# Substitutions in a minibinder against a Rhodanobacteraceae transcriptional regulator

The starting design was a three-helix minibinder of 69 residues, modelled with its second and third helices lying across a largely helical face of a transcriptional regulator from Rhodanobacteraceae. All structures and binding outcomes here were computed, and none was measured.

Target sequence: MSRNPLARLSRQSDATATVFAALGDSTRLSLVLALSRGNRQSIAQLTESKPLTRQAISKHLRILESAGVVSSRREGRENLFALNPQALDELRSYVEQISGQWDASLARLKAFVEK

Starting binder sequence: SDEEEDEEDEEEFESELEEAGGDDDDVVAKVAMKVAKKALRKNGGSPLAQAAFLRVILSAIDFMRRRRS

Predicted complex (target, then binder):
Amino acid sequence: MSRNPLARLSRQSDATATVFAALGDSTRLSLVLALSRGNRQSIAQLTESKPLTRQAISKHLRILESAGVVSSRREGRENLFALNPQALDELRSYVEQISGQWDASLARLKAFVEK
Amino acid sequence: SDEEEDEEDEEEFESELEEAGGDDDDVVAKVAMKVAKKALRKNGGSPLAQAAFLRVILSAIDFMRRRRS
């Protein structure tokens, strides 16, 4: 209860703009959705189903990592990437609080994804 | 005019849903981006519009995370 609420709001506003820029691209969103399946993945694995070079995928992943959307860890000889779930959950809660519309559209999207 | 655009967007959205399953990450990304861009357009001002966009995008990410459980 001792946190400065103005400092928190400023950090969340800054994070919103940063993540907006990183996720305003269909390719980067597709990579994030692939990582949302819960498994850590290498660049080779992420490239398997994309019409992009490994170098292009790597560049996109660096952008996502810089924005805090994903993280990487070296495991053996590979870098494995995963979502940064705590940061994403905090930001989702924030943006839900300040944007209360679109429930019908979100319900349709949820139904589509959960088929 | 805005109402007409909304109707065309909904028809395209429904058509893409019919053509694709929910398992393809590329298809889900396209659909989520369309919905998010519509939210961006409807909300004007920069910070609120960005938040509306991200609410859709982050929700899509969360839906995909939950689907794997």

Nonpolar binder side chains covered target Phe20, Leu29, Leu33, Leu91 and Val95. Around them, binder Asp25, Asp26 and Asp62 formed salt bridges with target Arg37, Lys50 and Arg92, respectively. Each candidate was compared with the parent sequence, meaning the best design up to that point.

## 1. p.Ala32Ile + p.Phe53Asn + p.Val56Ile

This candidate was predicted to be severely damaging. In the parent sequence, binder Phe53 on helix 3 rested against target Phe20, Leu23 and Gly24, binder Val56 met target Leu106, and binder Ala32 on helix 2 grazed target Leu29 and Leu109. The candidate could not be placed reliably. Putting a polar amide against a hydrophobic patch may have hurt, as may crowding by either isoleucine.

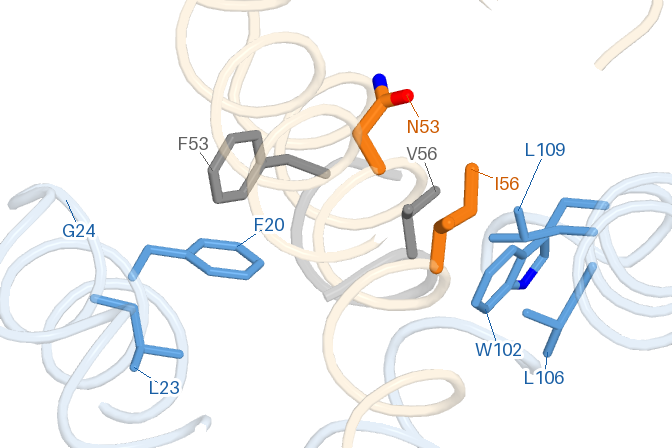
Binder p.Val56Ile and p.Phe53Asn are shown with old side chains in gray, new ones in orange, and target residues, including Phe20, Leu23 and Leu106, in blue. The close-ups each come from a single predicted structure, whose polar contacts are dashed; a bond that most other predictions lack is treated as absent in the text.

## 2. p.Asp25Pro + p.Phe53Met

Predicted affinity was higher, and both substitutions were carried forward. Near the start of binder helix 2, Pro25 kept the aspartate's contacts with target Leu33 and Ala34 and lay against target Arg37, whose salt bridge passed to binder Asp23. Binder Met53 retained only target Phe20. The pose also shifted: binder Leu54 moved from target Thr16 to Leu91 and Val95, and helix 1 lost contacts with target Arg108 and Phe112. Proline often suits a helix's first turn, although this pair alone could not assign the credit.

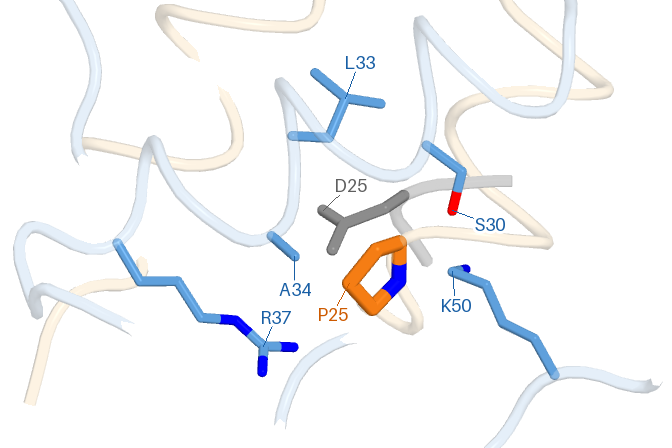
Binder p.Asp25Pro is shown with target Leu33, Ala34 and Arg37.

## 3. p.Ala29Phe + p.Ala60Met

The pair was computed to be strongly unfavorable. Binder Ala29 on helix 2 had fitted against target Leu29 and Ser30, and binder Ala60 on helix 3 against target Leu33. No dependable complex emerged with the larger residues. Alanine lets helices approach closely, so one or both replacements probably lacked room.

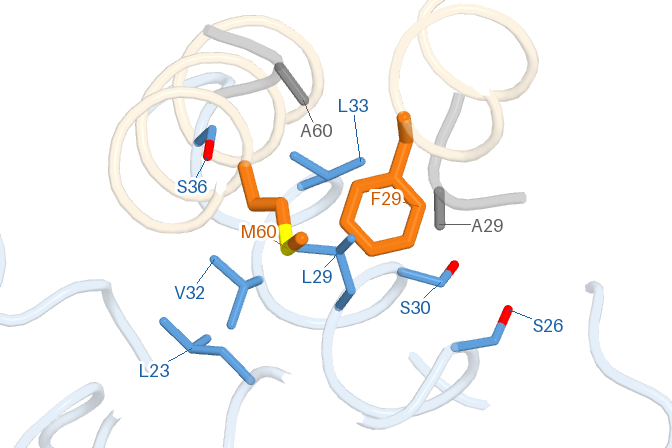
Binder p.Ala29Phe + p.Ala60Met is overlaid on the earlier design's pose, beside target Leu29, Ser30 and Leu33.

## 4. p.Gln50Met

This substitution was predicted to be tolerated, without benefit, and the parent sequence stood. On binder helix 3, Gln50 touched target Phe20, whereas methionine also reached target Thr16 and Tyr94. Broader contact did not by itself make a better design.

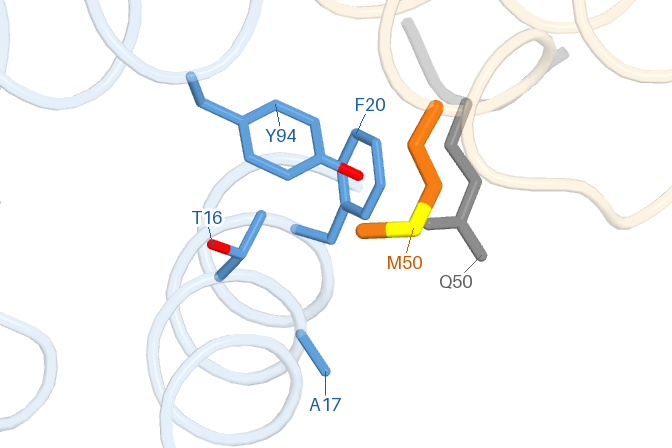
Binder p.Gln50Met appears among target Thr16, Ala17, Phe20 and Tyr94.

## 5. p.Met53Phe

The reversion outperformed the parent sequence in silico and replaced it. Both side chains lay against target Phe20, and binder Ile57 lost its contact with target Leu23, so the contacts did not explain the gain. A rigid aromatic ring may have matched target Phe20 better than flexible methionine did. The design now differed from the start only by p.Asp25Pro, which isolated that substitution as favorable.

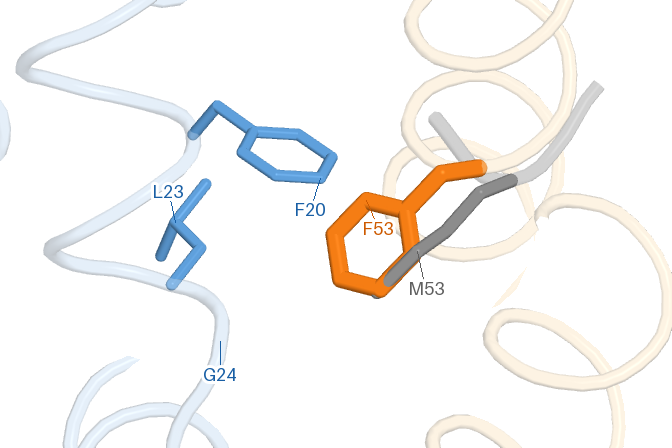
Binder p.Met53Phe is drawn with target Phe20, Leu23 and Gly24.

## 6. p.Glu14Asp + p.Leu48Arg + p.Ser59Arg

Together these were predicted to be advantageous, and all three entered the parent sequence. On binder helix 3, Leu48 had touched target Trp102, while Arg48 lay against target Ile98. Arginine can pack through its aliphatic stem while leaving its charge in water. Binder positions 14 (helix 1) and 59 (helix 3) had no persistent target partner before or after, but indirect effects remained possible, so no single substitution could be credited.

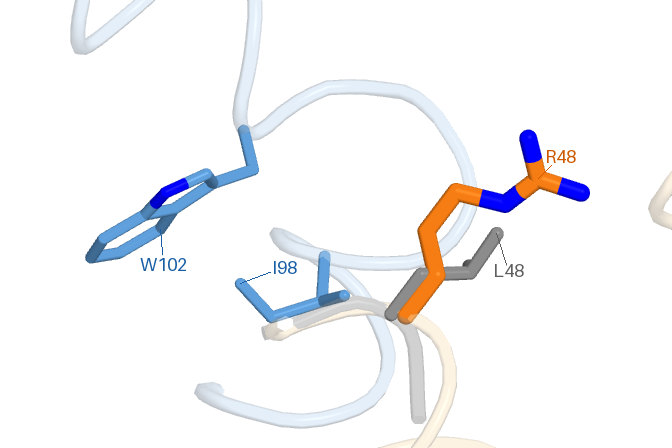
Binder p.Leu48Arg is shown beside target Ile98 and Trp102.

## 7. p.Asp26Glu + p.Val28Ala

This candidate was predicted to bind worse and was set aside. On binder helix 2, Glu26 preserved the salt bridge to target Lys50 but lost the hydrogen bond to target Ser30. Binder Ala28 scarcely reached target Leu33, which valine had covered. Binder Glu3 also came near the similarly charged target Asp103. Any of these changes could have contributed.

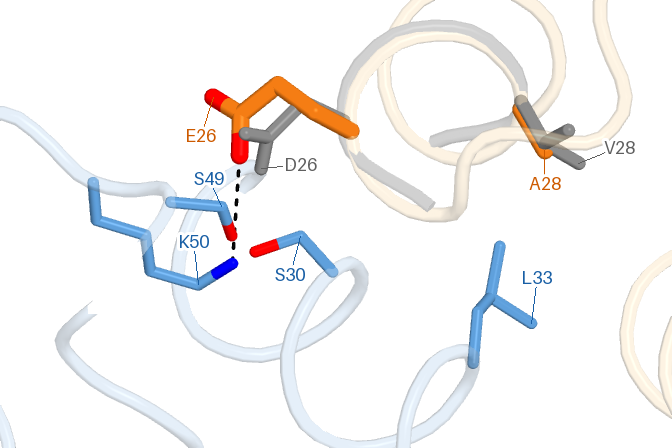
Binder p.Asp26Glu + p.Val28Ala appears with target Ser30, Leu33 and Lys50.

## 8. p.Lys34Arg + p.Gln50Met

Predicted affinity was essentially unchanged, and neither substitution was kept. Binder position 34, on helix 2, made no lasting target contact with either side chain. Binder Gln50 by now had a hydrogen bond to target Tyr94. Methionine exchanged it for packing against target Ala17 and Tyr94 while keeping Phe20, and binder Leu54 lost touch with that tyrosine. Gains and losses plausibly cancelled.

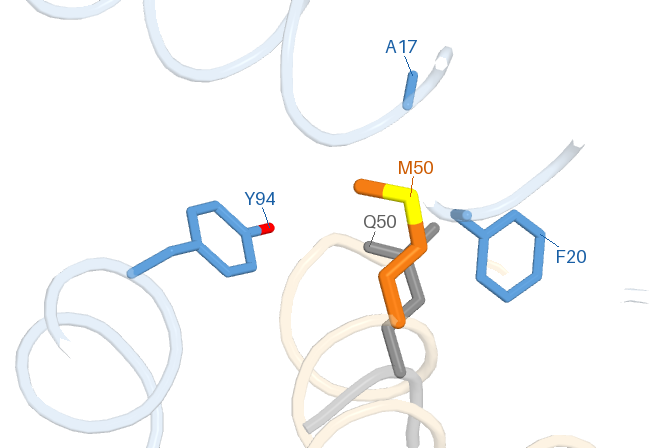
Binder p.Gln50Met is drawn with target Ala17, Phe20 and Tyr94.

## 9. p.Arg48Leu + p.Met64His + p.Arg65Pro

The combination underperformed in silico and was dropped. Binder Leu48 touched target Trp102 as well as Ile98, but packing thinned toward the other end of helix 3. Binder Met64 had covered target Leu33 and Arg37, whereas histidine only brushed target Ser36. With proline, binder position 65 moved from target Ser36 to Arg37, while binder Ala60 and Arg68 lost target Leu33 and Arg37, respectively. Lost hydrophobic contact and a proline disrupting the helix's backbone hydrogen bonds were both plausible causes.

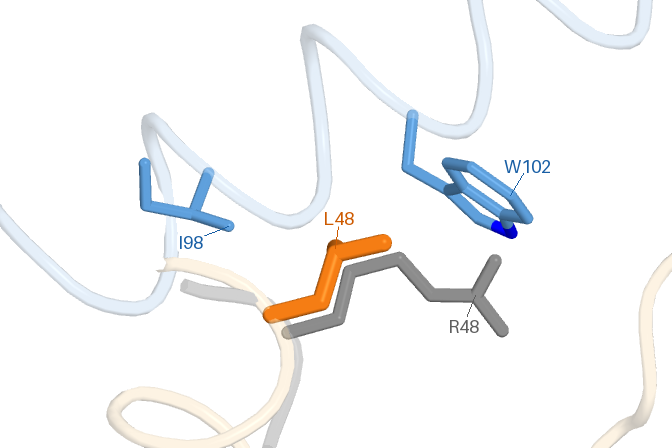
Binder p.Arg48Leu is shown with target Ile98 and Trp102.

## 10. p.Pro25Glu + p.Arg65Met

The computed effect was neutral, leaving the parent sequence in place. Binder Glu25 still touched target Leu33 and Ala34 and formed salt bridges with target Arg37 and Lys50. Binder Met65 stayed against target Ser36 and removed a positive charge near target Arg92, although binder Glu3 approached target Asp103. The apparently improved charge pairing brought no net gain.

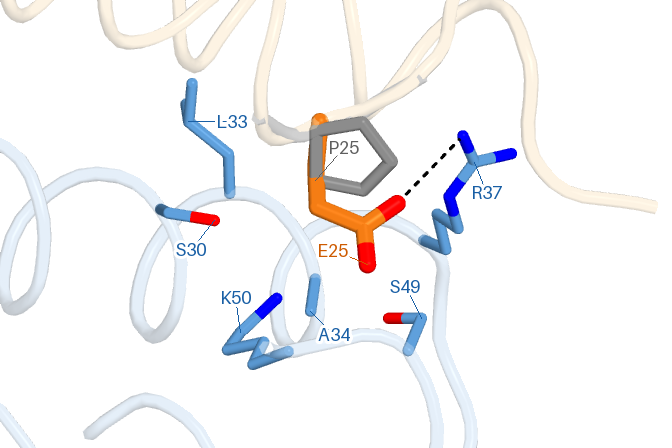
Binder p.Pro25Glu appears beside target Leu33, Ala34, Arg37 and Lys50.

## 11. p.Ala29Ile + p.Arg55Val

Predicted affinity was far lower, and the pair was discarded. Binder Ala29 had nestled against target Leu29 and Ser30, while binder Arg55 on helix 3 lay along target Val95 and hydrogen-bonded to target Ser99. The new arrangement was too uncertain to interpret. Crowding at binder position 29 was again a reasonable inference, but valine's shorter reach and lack of a side-chain hydrogen bond could also have mattered.

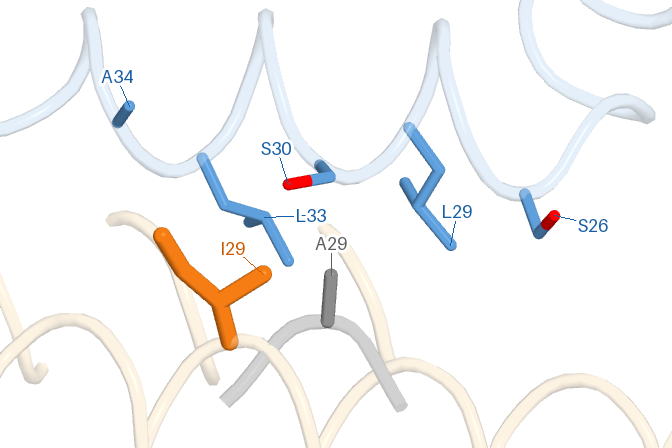
Binder p.Ala29Ile is drawn near target Ser26, Leu29, Ser30 and Leu33.

## 12. p.Pro25Glu

Alone, this substitution was predicted to be tolerated but no better, so proline stayed. Binder Glu25 again paired with target Arg37 and Lys50 while touching target Leu33 and Ala34. Exposed salt bridges often yield little, because water already solvates the charges well. Proline and glutamate may both have suited this helix opening better than the original aspartate did.

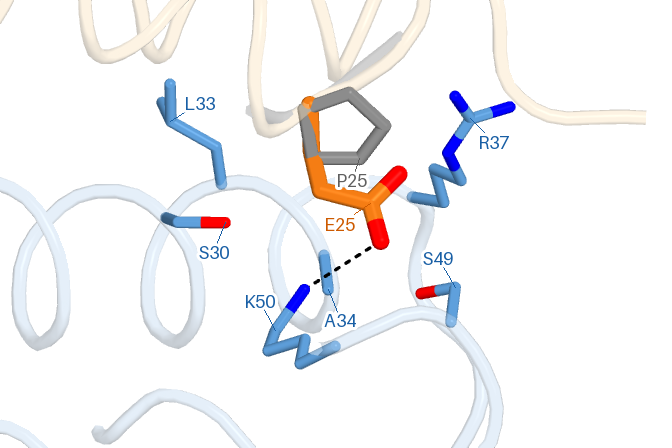
Binder p.Pro25Glu is shown among target Leu33, Ala34, Arg37 and Lys50.

## 13. p.Ala29Tyr + p.Arg48Tyr + p.Ile57Met

This candidate was predicted to bind much worse and was not retained. Binder Tyr29 kept target Leu29 but exchanged target Ser30 for Ser26. Binder position 48 moved from target Ile98 to Ser99 and Trp102, and binder Met57 on helix 3 met target Leu29 as isoleucine had. Binder Met33 and Ala60 lost target Asp25 and Leu33, respectively, as though a bulky residue had wedged the surfaces apart. Every enlargement of binder Ala29 had accompanied a large decline, though always alongside other substitutions.

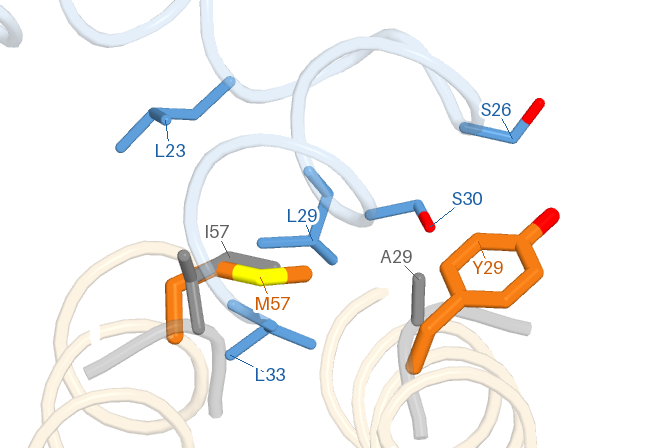
Binder p.Ala29Tyr and p.Ile57Met appear with target Ser26, Leu29, Ser30 and Leu33.

## 14. p.Lys30Pro

The candidate performed much like the parent sequence in silico and was not adopted. Both residues at this helix 2 position only skimmed target Ser26. Binder Arg48 gained target Trp102, while binder Leu54 and Ala60 lost target Tyr94 and Leu33, respectively. The contacts did not explain why proline was accommodated within this helix.

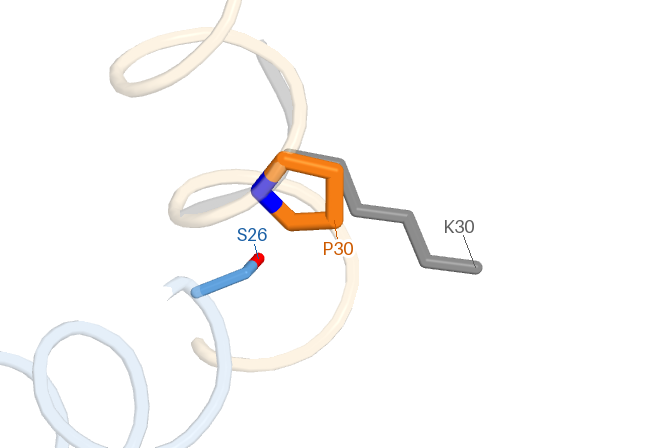
Binder p.Lys30Pro is drawn beside target Ser26.

## 15. p.Asp2Glu

This substitution was computed to be neutral, so the parent sequence remained. On binder helix 1, Asp2 had no stable partner, whereas the longer glutamate reached target Trp102. A contact so near the chain's end may have been too mobile to matter.

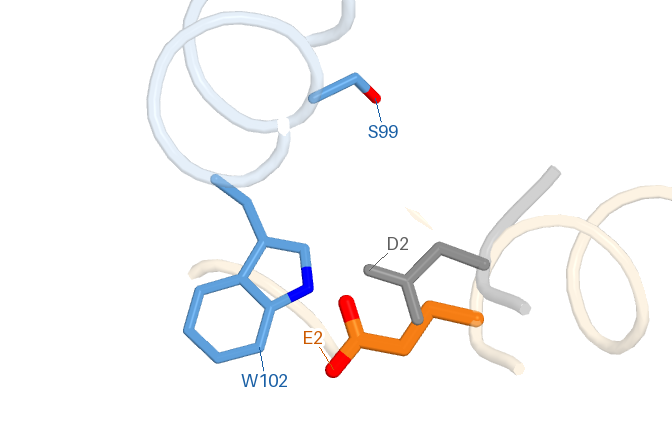
Binder p.Asp2Glu is shown with target Ser99 and Trp102.

## 16. p.Asp26Asn + p.Gln50Met + p.Arg68Ser

Predicted affinity stayed about level, and none of these was carried forward. Binder Asn26 replaced the aspartate's hydrogen bond to target Ser30 and salt bridge to target Lys50 with hydrogen bonds to that lysine and the backbone of target Ser49. Binder Met50 lost glutamine's hydrogen bond but spread across target Thr16, Ala17, Phe20 and Tyr94. In the binder's terminal loop, Ser68 touched target Arg37 as arginine had. The new contacts may have compensated for those lost.

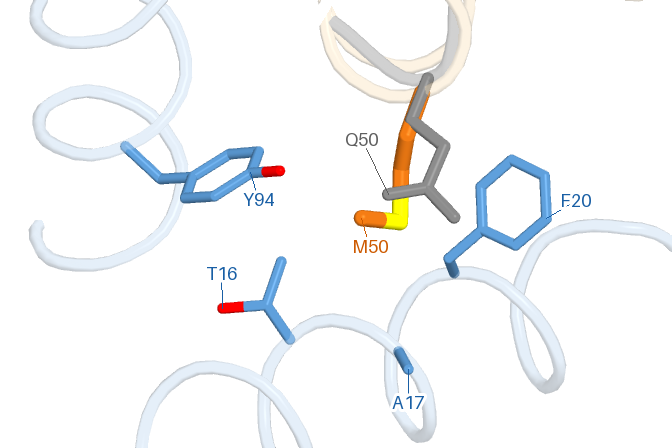
Binder p.Gln50Met appears with target Thr16, Ala17, Phe20 and Tyr94.

## The resulting design and what the predictions favored

Candidate 6 was the best overall and was predicted to bind far better than the starting design. It carried p.Glu14Asp + p.Asp25Pro + p.Leu48Arg + p.Ser59Arg, and its interface was modelled with confidence.

Final binder sequence: SDEEEDEEDEEEFDSELEEAGGDDPDVVAKVAMKVAKKALRKNGGSPRAQAAFLRVILRAIDFMRRRRS

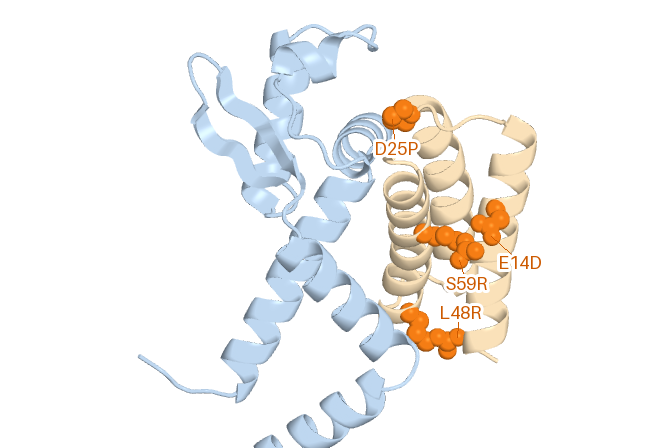
The whole final complex is shown with the target in pale blue, the binder in pale orange, and side chains that differ from the start as orange spheres.

The predictions favored a closely fitting hydrophobic face on binder helices 2 and 3. Binder Leu40, Phe53 and Leu54 gathered around target Phe20, with phenylalanine preferred to methionine at position 53. Binder Val28, Ala29, Met33, Ile57, Ala60, Ile61 and Met64 covered the target helix bearing Leu29 and Leu33. Binder Ala51, Leu54, Arg55 and Leu58 met the one bearing Leu91 and Val95, with binder Arg48 against target Ile98.

At the rim, the favored design paired binder Asp23, Asp26 and Asp62 with target Arg37, Lys50 and Arg92, although neutral asparagine at binder position 26 was tolerated in combination. Binder position 25 did best with proline or glutamate, and position 50 accepted glutamine or methionine. Extra peripheral contacts did not reliably help.

The changes to avoid were inferred from combined substitutions. The most consistent warning was against bulk at binder position 29. The predictions also disfavored candidates that put a small polar residue at binder position 53, trimmed the packing at positions 28, 55 or 64, or placed proline late in helix 3.